Designing a nanobody against a Sphingomonas DUF2188 protein

The target is a DUF2188 domain-containing protein from an unclassified Sphingomonas, and the sequence used here may be just one domain of it. Its binding site spans a helical face, the neighboring strands and nearby loops. All structures and binding effects described here are computed, not measured in a laboratory.

Target sequence: MGQALYYVVSDDGRWKVRHSGADYPYLTRPMALSAAIDAAHSSGSRGHEAEVLVQDEGGAWHTEWAYGRDPYPPED

Starting nanobody: QVQLQESGGGLVQPGGSLRLSCTASESLFGFLDTGWYRQISGKERELVARISNVRGVPDYSDSVKGRFTITRDNTKNTVYLQMNSLKRGDTAVYYCNAHDFEPDAIDDIWGQGTQVTVSS

Folding the sequences together gives this model.
């Protein structure tokens, strides 16, 4: 049983999905978030404990989406 | 080995249009998303547009928004970039790229590129 964590990060206005120490660039936050959720859903479908993490305004990380907790595709 | 093949590049006048195609040797459903980068001579390769392979949601750089449209056809394993209102600053080699987030999978897959030249 493995964990699959997908972080939505912004460096200098550039949005990225971070997973397993690698960064994958995206043009906007909504696209990065959507990509992270799609990837986490794929990982969860394969048996991983999959989550998408985002930072709030104070810099604290929180789980924005988790396989088995939240619907896929995410509700509007 | 998965391959991406670009086509559709060429010479066009300012204000003209071209459509680029990127065909994958395997199903696009095996990738999270597919996109287009370009490399303007003397500059870094830059992301131009991406589309989610699962949801079909597109995303664009500010420099091309409103002029370029990315679409996909999963039955042909092909992603298209429709480029309208072309400017001289769009002259570049355009590369197709696919992302895969799975562990031990190929991180990035790149095509060989297709030249787009906008000249009067």
């Amino acid at each position: 049983m493995g964990q699959a964590l997908y972080y939505v990060v912004s460096d200098d206005g550039r949005w990225k999905v971070r997973h397993s120490g690698a960064d994958y660039p995206y043009l906007t936050r909504p696209m990065a978030l959507s990509a992270a959720i799609d990837a986490a859903h794929s990982s969860g479908s394969r048996g991983h404990e999959a989550e998408v993490l985002v930072q709030d305004e104070g810099g604290a990380w929180h789980t924005e989406w988790a396989y088995g907790r939240d619907p896929y595709p995410p509700e509007d | 080995q998965v391959q991406l093949q670009e086509s559709g590049g060429g010479l066009v006048q300012p204000g003209g249009s071209l459509r680029l195609s990127c065909t994958a040797s395997e199903s696009l459903f095996g990738f999270l998303d597919t996109g287009w980068y370009r490399q303007i001579s003397g500059k870094e390769r830059e992301l131009v547009a991406r589309i989610s392979n699962v949801r079909g949601v597109p995303d664009y750089s500010d420099s091309v928004k409103g002029r370029f449209t990315i679409t996909r056809d999963n039955t042909k394993n092909t992603v298209y970039l429709q480029m309208n209102s072309l400017k001289r600053g769009d002259t570049a080699v355009y590369y197709c790229n696919a992302h895969d987030f799975e562990p031990d999978a190929i991180d990035d897959i790149w095509g060989q590129g297709t030249q787009v030249t906008v000249s009067s």

Residues are numbered sequentially along each chain, not by an antibody scheme. At the outset, the nanobody's binding loops CDR1 and CDR2 reach the target's helix around Asp38 and its loop from Tyr26 to Thr28, while CDR3 lies against the target's Val17, Tyr24, Tyr26, Ala39 and Arg46. Each round makes one mutation in the template, the best nanobody so far, and is judged against it.

Round 1. Asp59Phe, in CDR2, is predicted to be severely damaging. The aspartate hydrogen-bonds to the side chain and backbone of target Thr28 and rests against that residue, Leu27 and Met31. With phenylalanine, no reliable pose emerges. A bulky ring cannot make those hydrogen bonds and may also crowd the loop. The starting design remains the template.

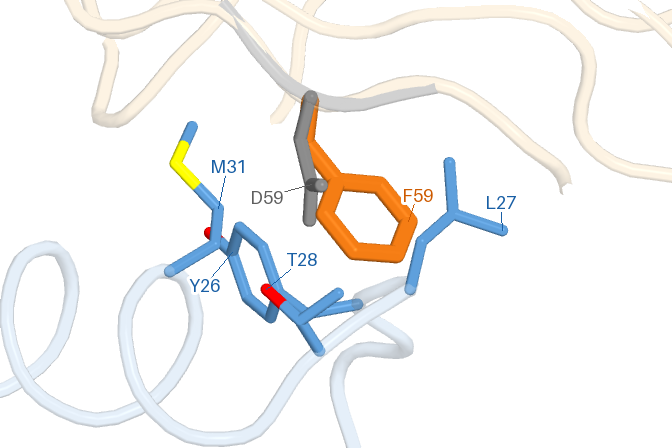
Asp59Phe, laid onto the earlier pose near target Tyr26, Leu27, Thr28 and Met31, with the old side chain gray, the new one orange and target residues blue. These views use one predicted model apiece and draw its polar contacts as dashes; the text goes by what most predictions agree on, which may be fewer bonds.

Round 2. With Ser52Leu, also in CDR2, predicted affinity rises sharply. Serine only grazes target Met31 and Asp38, whereas leucine sits against Met31, Ser34 and Ala35, probably filling a largely nonpolar gap on the helix. Binder Arg50 gains contact with target Met31 and Tyr24, including a hydrogen bond to the latter, while binder His99 lets go of target Tyr26. This variant becomes the template.

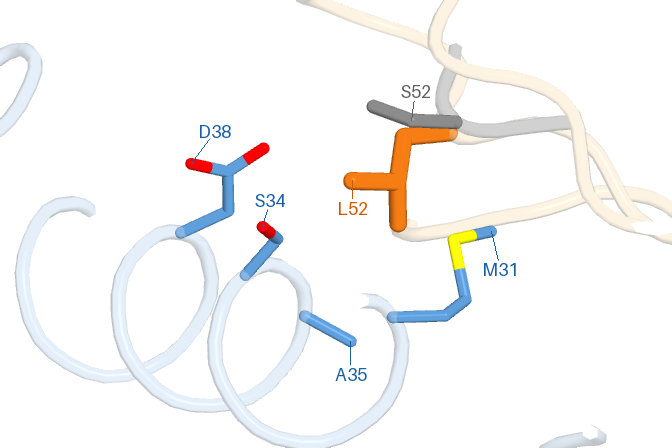
Ser52Leu beside target Met31, Ser34, Ala35 and Asp38.

Round 3. His99Val, in CDR3, is predicted to impair binding. Both side chains lie against target Tyr24, and the variant even adds contacts from binder Pro103, Asp104 and Ile106 to target Arg46, Ser20 and His19, respectively. The contacts do not explain the loss, though a flat histidine ring may suit the tyrosine better. His99 stays.

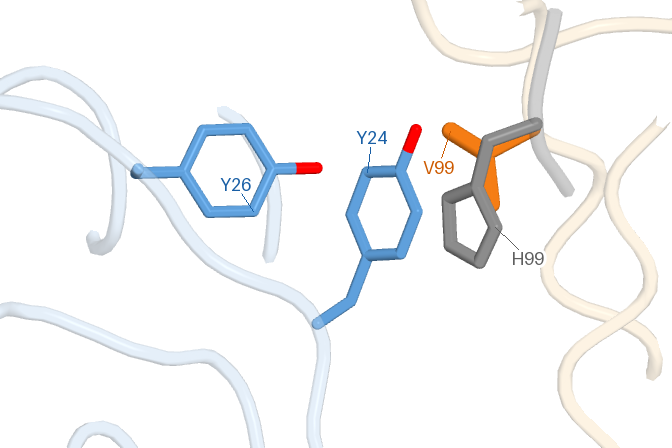
His99Val with target Tyr24 and Tyr26.

Round 4. For Asn97Trp, at the base of CDR3, the predicted effect is strongly negative. Asparagine forms a hydrogen bond with target Tyr24, while the tryptophan variant cannot be placed with confidence. The large indole probably does not fit where a compact amide meets the tyrosine, and the template is unchanged.

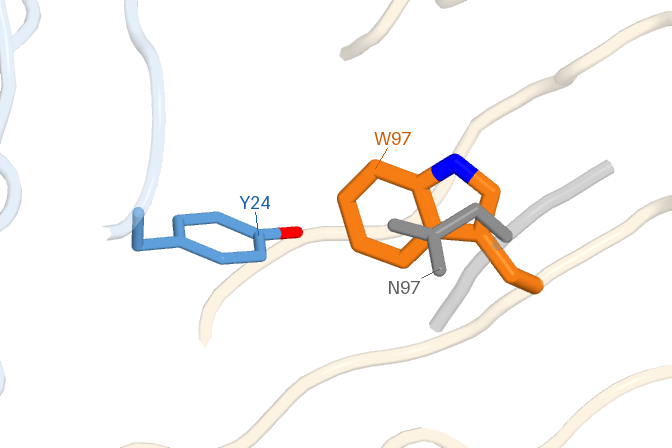
Asn97Trp next to target Tyr24.

Round 5. Leu32Phe, in CDR1, makes predicted affinity fall steeply. Leucine lies against Asp38 and Ala39 of the target's helix, but phenylalanine holds no lasting contact. Binder Arg50 gains a hydrogen bond to the backbone of target Pro25, and binder Phe101 reaches target Tyr26, without making up the loss. The rigid ring seems too bulky here, so the mutation is dropped.

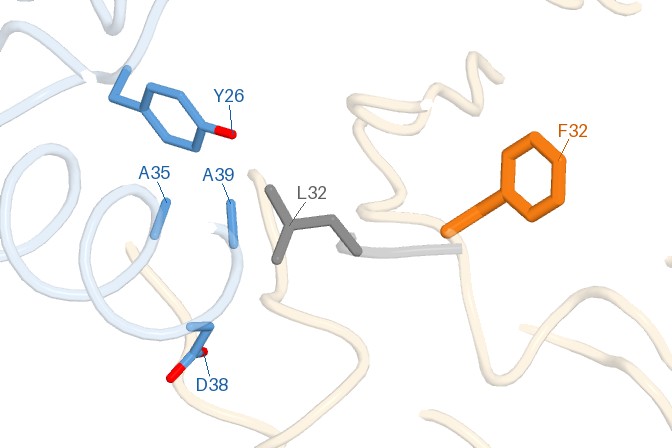
Leu32Phe near target Tyr26, Ala35, Asp38 and Ala39.

Round 6. Arg55Gly, in CDR2, is predicted to be damaging. Arginine forms a salt bridge with target Asp38, hydrogen-bonds to the backbone of Ser34 and leans on Tyr72. Glycine has no side chain to do any of this, which likely outweighs a new contact between binder Ile106 and target Tyr24. Arg55 is retained.

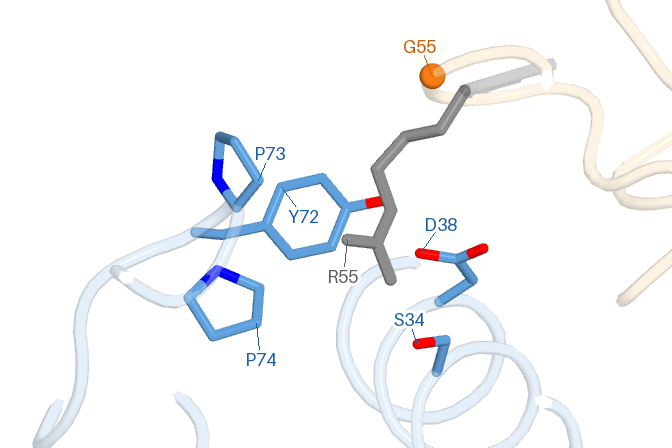
Arg55Gly with target Ser34, Asp38, Tyr72, Pro73 and Pro74.

Round 7. Leu52Asn is predicted to impair binding severely. It trades leucine's packing against target Met31, Ser34 and Ala35 for a hydrogen bond to Asp38. Binder Leu32 and Arg50 also lose touch with target Ala39 and Met31, respectively, and binder Arg55 shifts its hydrogen bond from the backbone of target Ser34 to the side chain. An exposed hydrogen bond is apparently a poor substitute for nonpolar packing, and Leu52 stays.

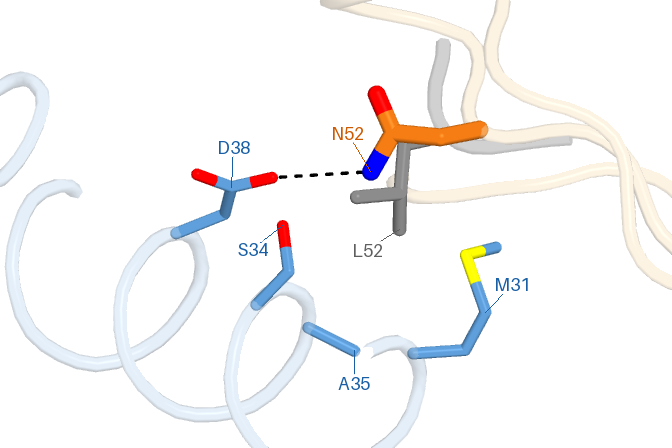
Leu52Asn beside target Met31, Ser34, Ala35 and Asp38.

Round 8. Leu52Tyr also has a strongly negative predicted effect. Leucine's fit against target Met31, Ser34 and Ala35 gives way to a complex with no dependable pose. The space seems to call for a medium aliphatic side chain, with a long, flat phenol exceeding it. The template keeps leucine.

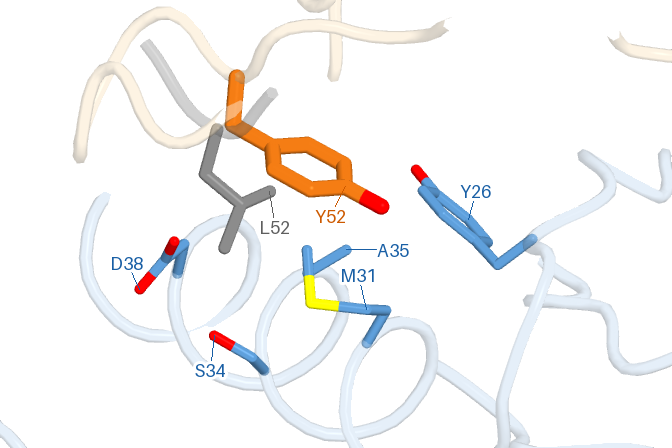
Leu52Tyr among target Tyr26, Met31, Ser34, Ala35 and Asp38.

Round 9. Predicted affinity falls a long way with Asp33Asn, in CDR1. Aspartate both hydrogen-bonds to target Tyr26 and packs against it, and asparagine preserves only the hydrogen bond. So small a change in contacts hardly explains the result. The charge may matter, since a carboxylate accepts a hydrogen bond from tyrosine more strongly than an amide does. Asp33 is kept.

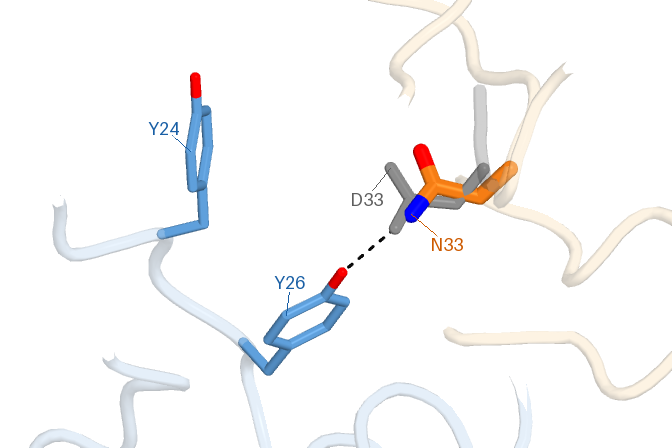
Asp33Asn with target Tyr24 and Tyr26.

Round 10. Leu32Asn is predicted to be advantageous. Asparagine gives up leucine's contact with target Asp38 but stays against Ala39, and it adds hydrogen bonds to the backbone of Ala35 and Ala39. Binder Phe101 also gains contact with target Tyr26. Alanine's small side chain leaves the helix backbone accessible, which plausibly suits a compact amide. The new template carries Leu32Asn/Ser52Leu.

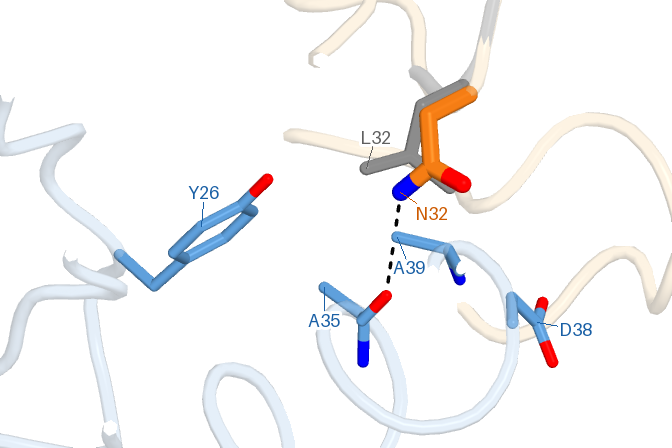
Leu32Asn near target Tyr26, Ala35, Asp38 and Ala39.

Round 11. With Asn32Asp, predicted affinity falls. The hydrogen bonds to target Ala35 and Ala39 disappear, and aspartate finds no stable partner. Binder Arg55 loses target Tyr72, while binder Arg50 gains a bond to the backbone of target Pro25. Aspartate's side chain cannot donate hydrogen bonds to backbone carbonyls, and nearby target Asp38 may repel it. Asn32 remains.

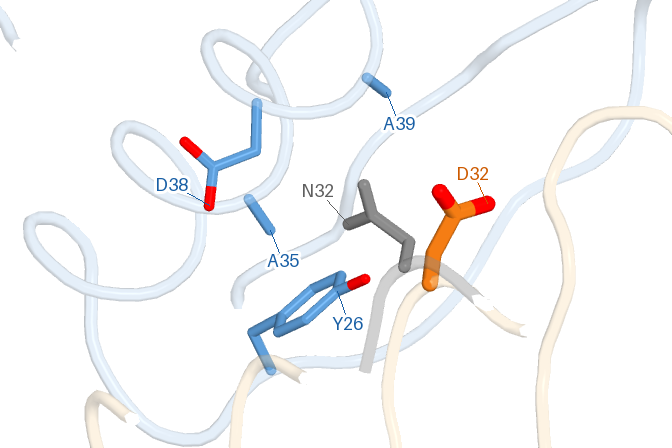
Asn32Asp near target Tyr26, Ala35, Asp38 and Ala39.

Round 12. Ala105Ser, in CDR3, is predicted to be tolerated, with no clear gain. Neither residue makes lasting contact with the target, so the added hydroxyl presumably just meets solvent. The template keeps alanine.

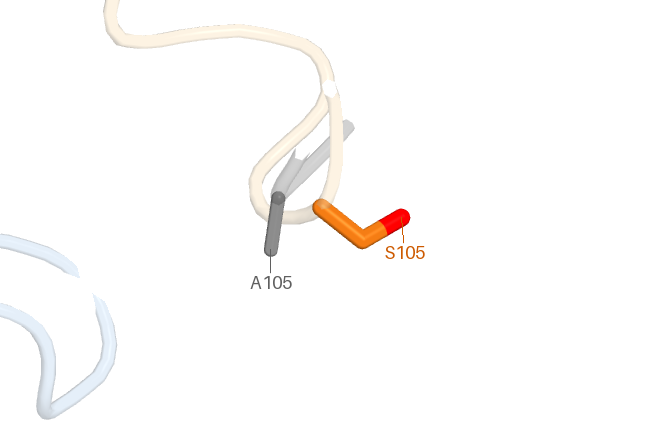
Ala105Ser, with no target residue close enough to be drawn.

Round 13. Phe101Ile, in CDR3, leaves predicted affinity about level. Phenylalanine nestles among target Tyr6, Val17, His19, Tyr24, Tyr26 and Ala39, of which isoleucine keeps only Tyr6 and Ala39. Binder Arg50 and Asn97 lose their hold on target Tyr24, but binder Leu47 and His99 pick up target Tyr26, His99 with a hydrogen bond. This rearrangement may offset the smaller side chain. With nothing gained overall, Phe101 stays.

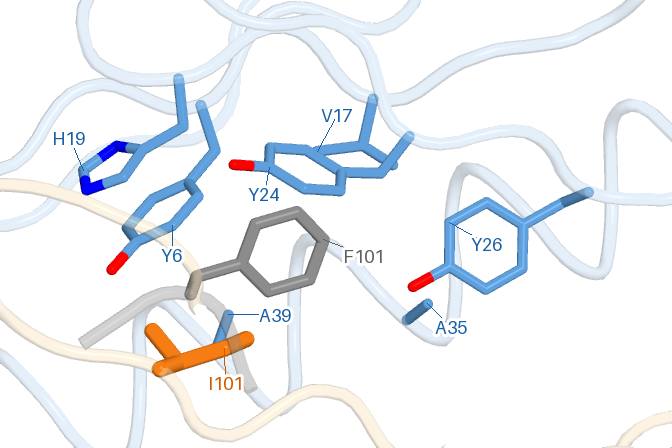
Phe101Ile amid target Tyr6, Val17, His19, Tyr24, Tyr26, Ala35 and Ala39.

Round 14. The predicted effect of Glu102Asp, in CDR3, is neutral. Glutamate forms a salt bridge with target Arg46 and hydrogen bonds with Tyr6 and Ser43, while the shorter aspartate only brushes Arg46. These polar links may add little because water competes for them, or the retained negative charge may be enough. The mutation is not carried forward.

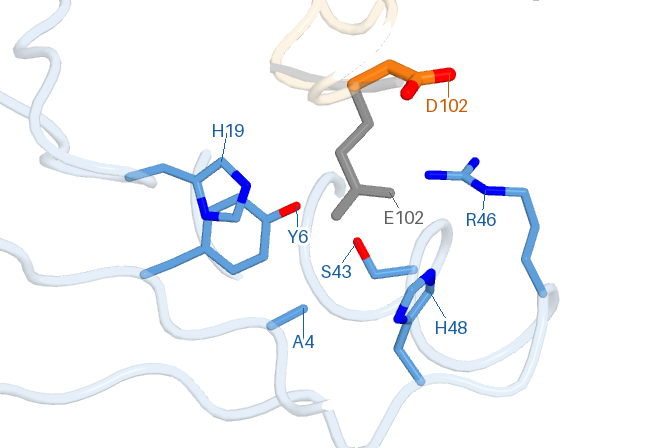
Glu102Asp with target Tyr6, His19, Ser43 and Arg46.

Round 15. Asp107Glu, late in CDR3, is predicted to make little difference. Neither acid engages the target consistently, so lengthening the side chain at the same charge has little to act on. The template is unchanged.

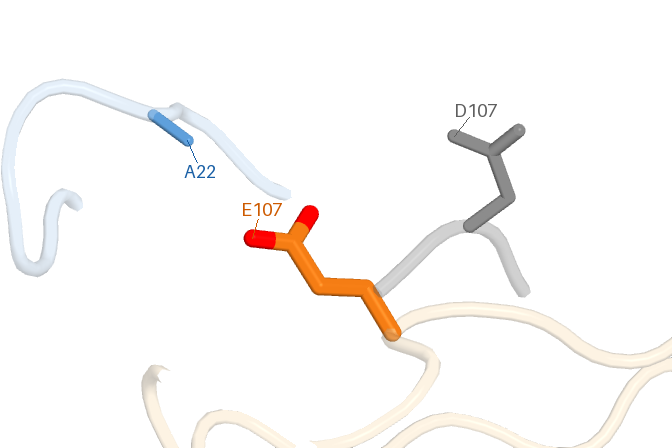
Asp107Glu near target Ala22, with the old binder laid onto the new pose.

Round 16. Arg55Asn is predicted to be highly damaging. The short, neutral amide keeps none of arginine's links to target Ser34, Asp38 and Tyr72, and binder Asn32 also loses its grip on target Ala35 and Ala39. New contacts from binder Leu47, Arg50 and Val54 to target Tyr26, Pro25 and Asp38, respectively, do not compensate. Together with the glycine result, this suggests that reach and positive charge matter here. Arginine stays.

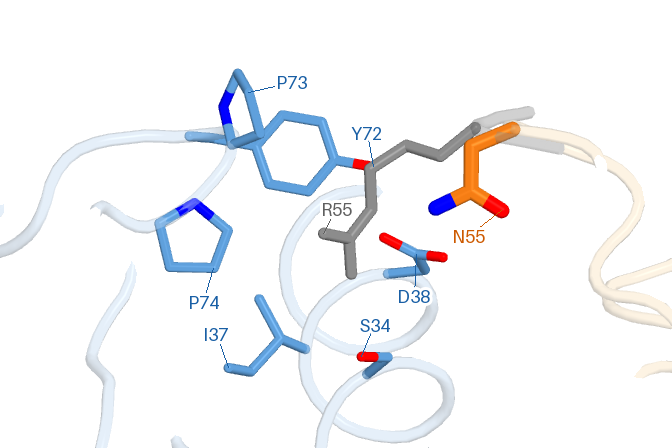
Arg55Asn with target Ser34, Ile37, Asp38, Tyr72, Pro73 and Pro74.

Round 17. Leu52Ser restores the original residue, and predicted affinity falls sharply. Serine only skims target Met31, leaving Ser34 and Ala35 uncovered, and binder Asn32 again loses target Ala35 and Ala39. Binder Leu47, Arg50 and Arg55 make new contacts with target Tyr26, Pro25 and Ser34, respectively. Leucine appears both to fill its own space and to help hold CDR1 against the helix, and it is retained.

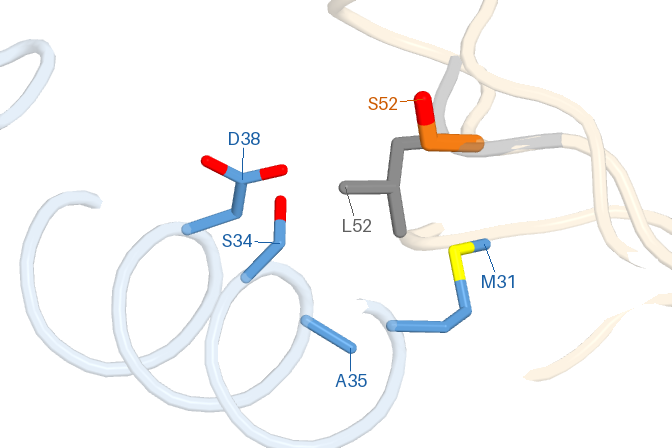
Leu52Ser beside target Met31, Ser34, Ala35 and Asp38.

Round 18. Phe101Val is predicted to impair binding. Valine packs against target Tyr6 and Ala39, and its backbone hydrogen-bonds to Tyr6 and His19, but the ring's packing with Val17, His19, Tyr24 and Tyr26 is gone. Isoleucine lost that packing too, so valine's still smaller size, or the lack of new Tyr26 contacts from other binder residues, may be the difference. Phe101 is kept.

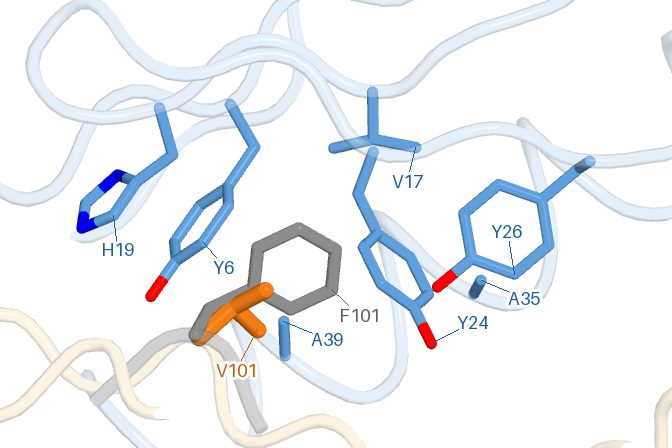
Phe101Val amid target Tyr6, Val17, His19, Tyr24, Tyr26, Ala35 and Ala39.

The best design overall is the round 10 template, Leu32Asn/Ser52Leu. Its interface is modelled with confidence, and its predicted binding is far better than that of the starting nanobody.

Final nanobody: QVQLQESGGGLVQPGGSLRLSCTASESLFGFNDTGWYRQISGKERELVARILNVRGVPDYSDSVKGRFTITRDNTKNTVYLQMNSLKRGDTAVYYCNAHDFEPDAIDDIWGQGTQVTVSS

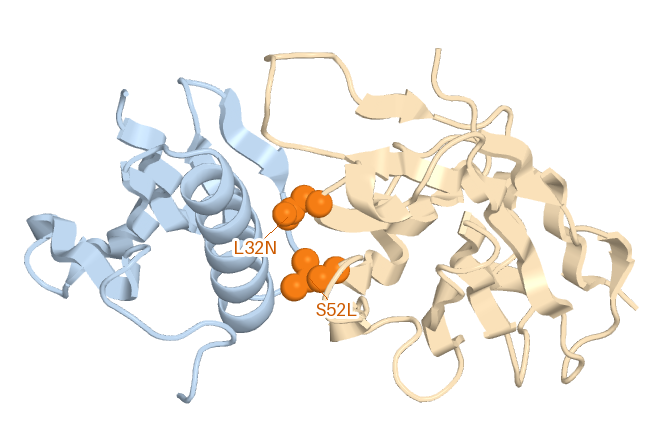
The final complex, with the target pale blue, the nanobody pale orange and the Leu32Asn/Ser52Leu side chains as orange spheres.

Along the target's helix, the predictions favor a medium aliphatic side chain at binder position 52, with leucine covering Met31, Ser34 and Ala35. They also favor a neutral amide at 32 for the backbone of Ala35 and Ala39, and a long, positive arginine at 55 for Asp38. On the target's loop, they favor binder aspartates at 33 and 59, facing Tyr26 and Thr28. Target Tyr24 is met by binder Asn97 and His99, along with Arg50, which was never varied. Binder position 101 suits a sizeable hydrophobic residue, either phenylalanine or isoleucine, while either acid serves at 102, and conservative changes at 105 and 107 matter little.

The predictions argue against large aromatic rings at binder positions 32, 52, 59 and 97, small polar residues at 52, and valine at 99 or 101. They also disfavor adding a negative charge at 32 or removing the charge at 33 or 55.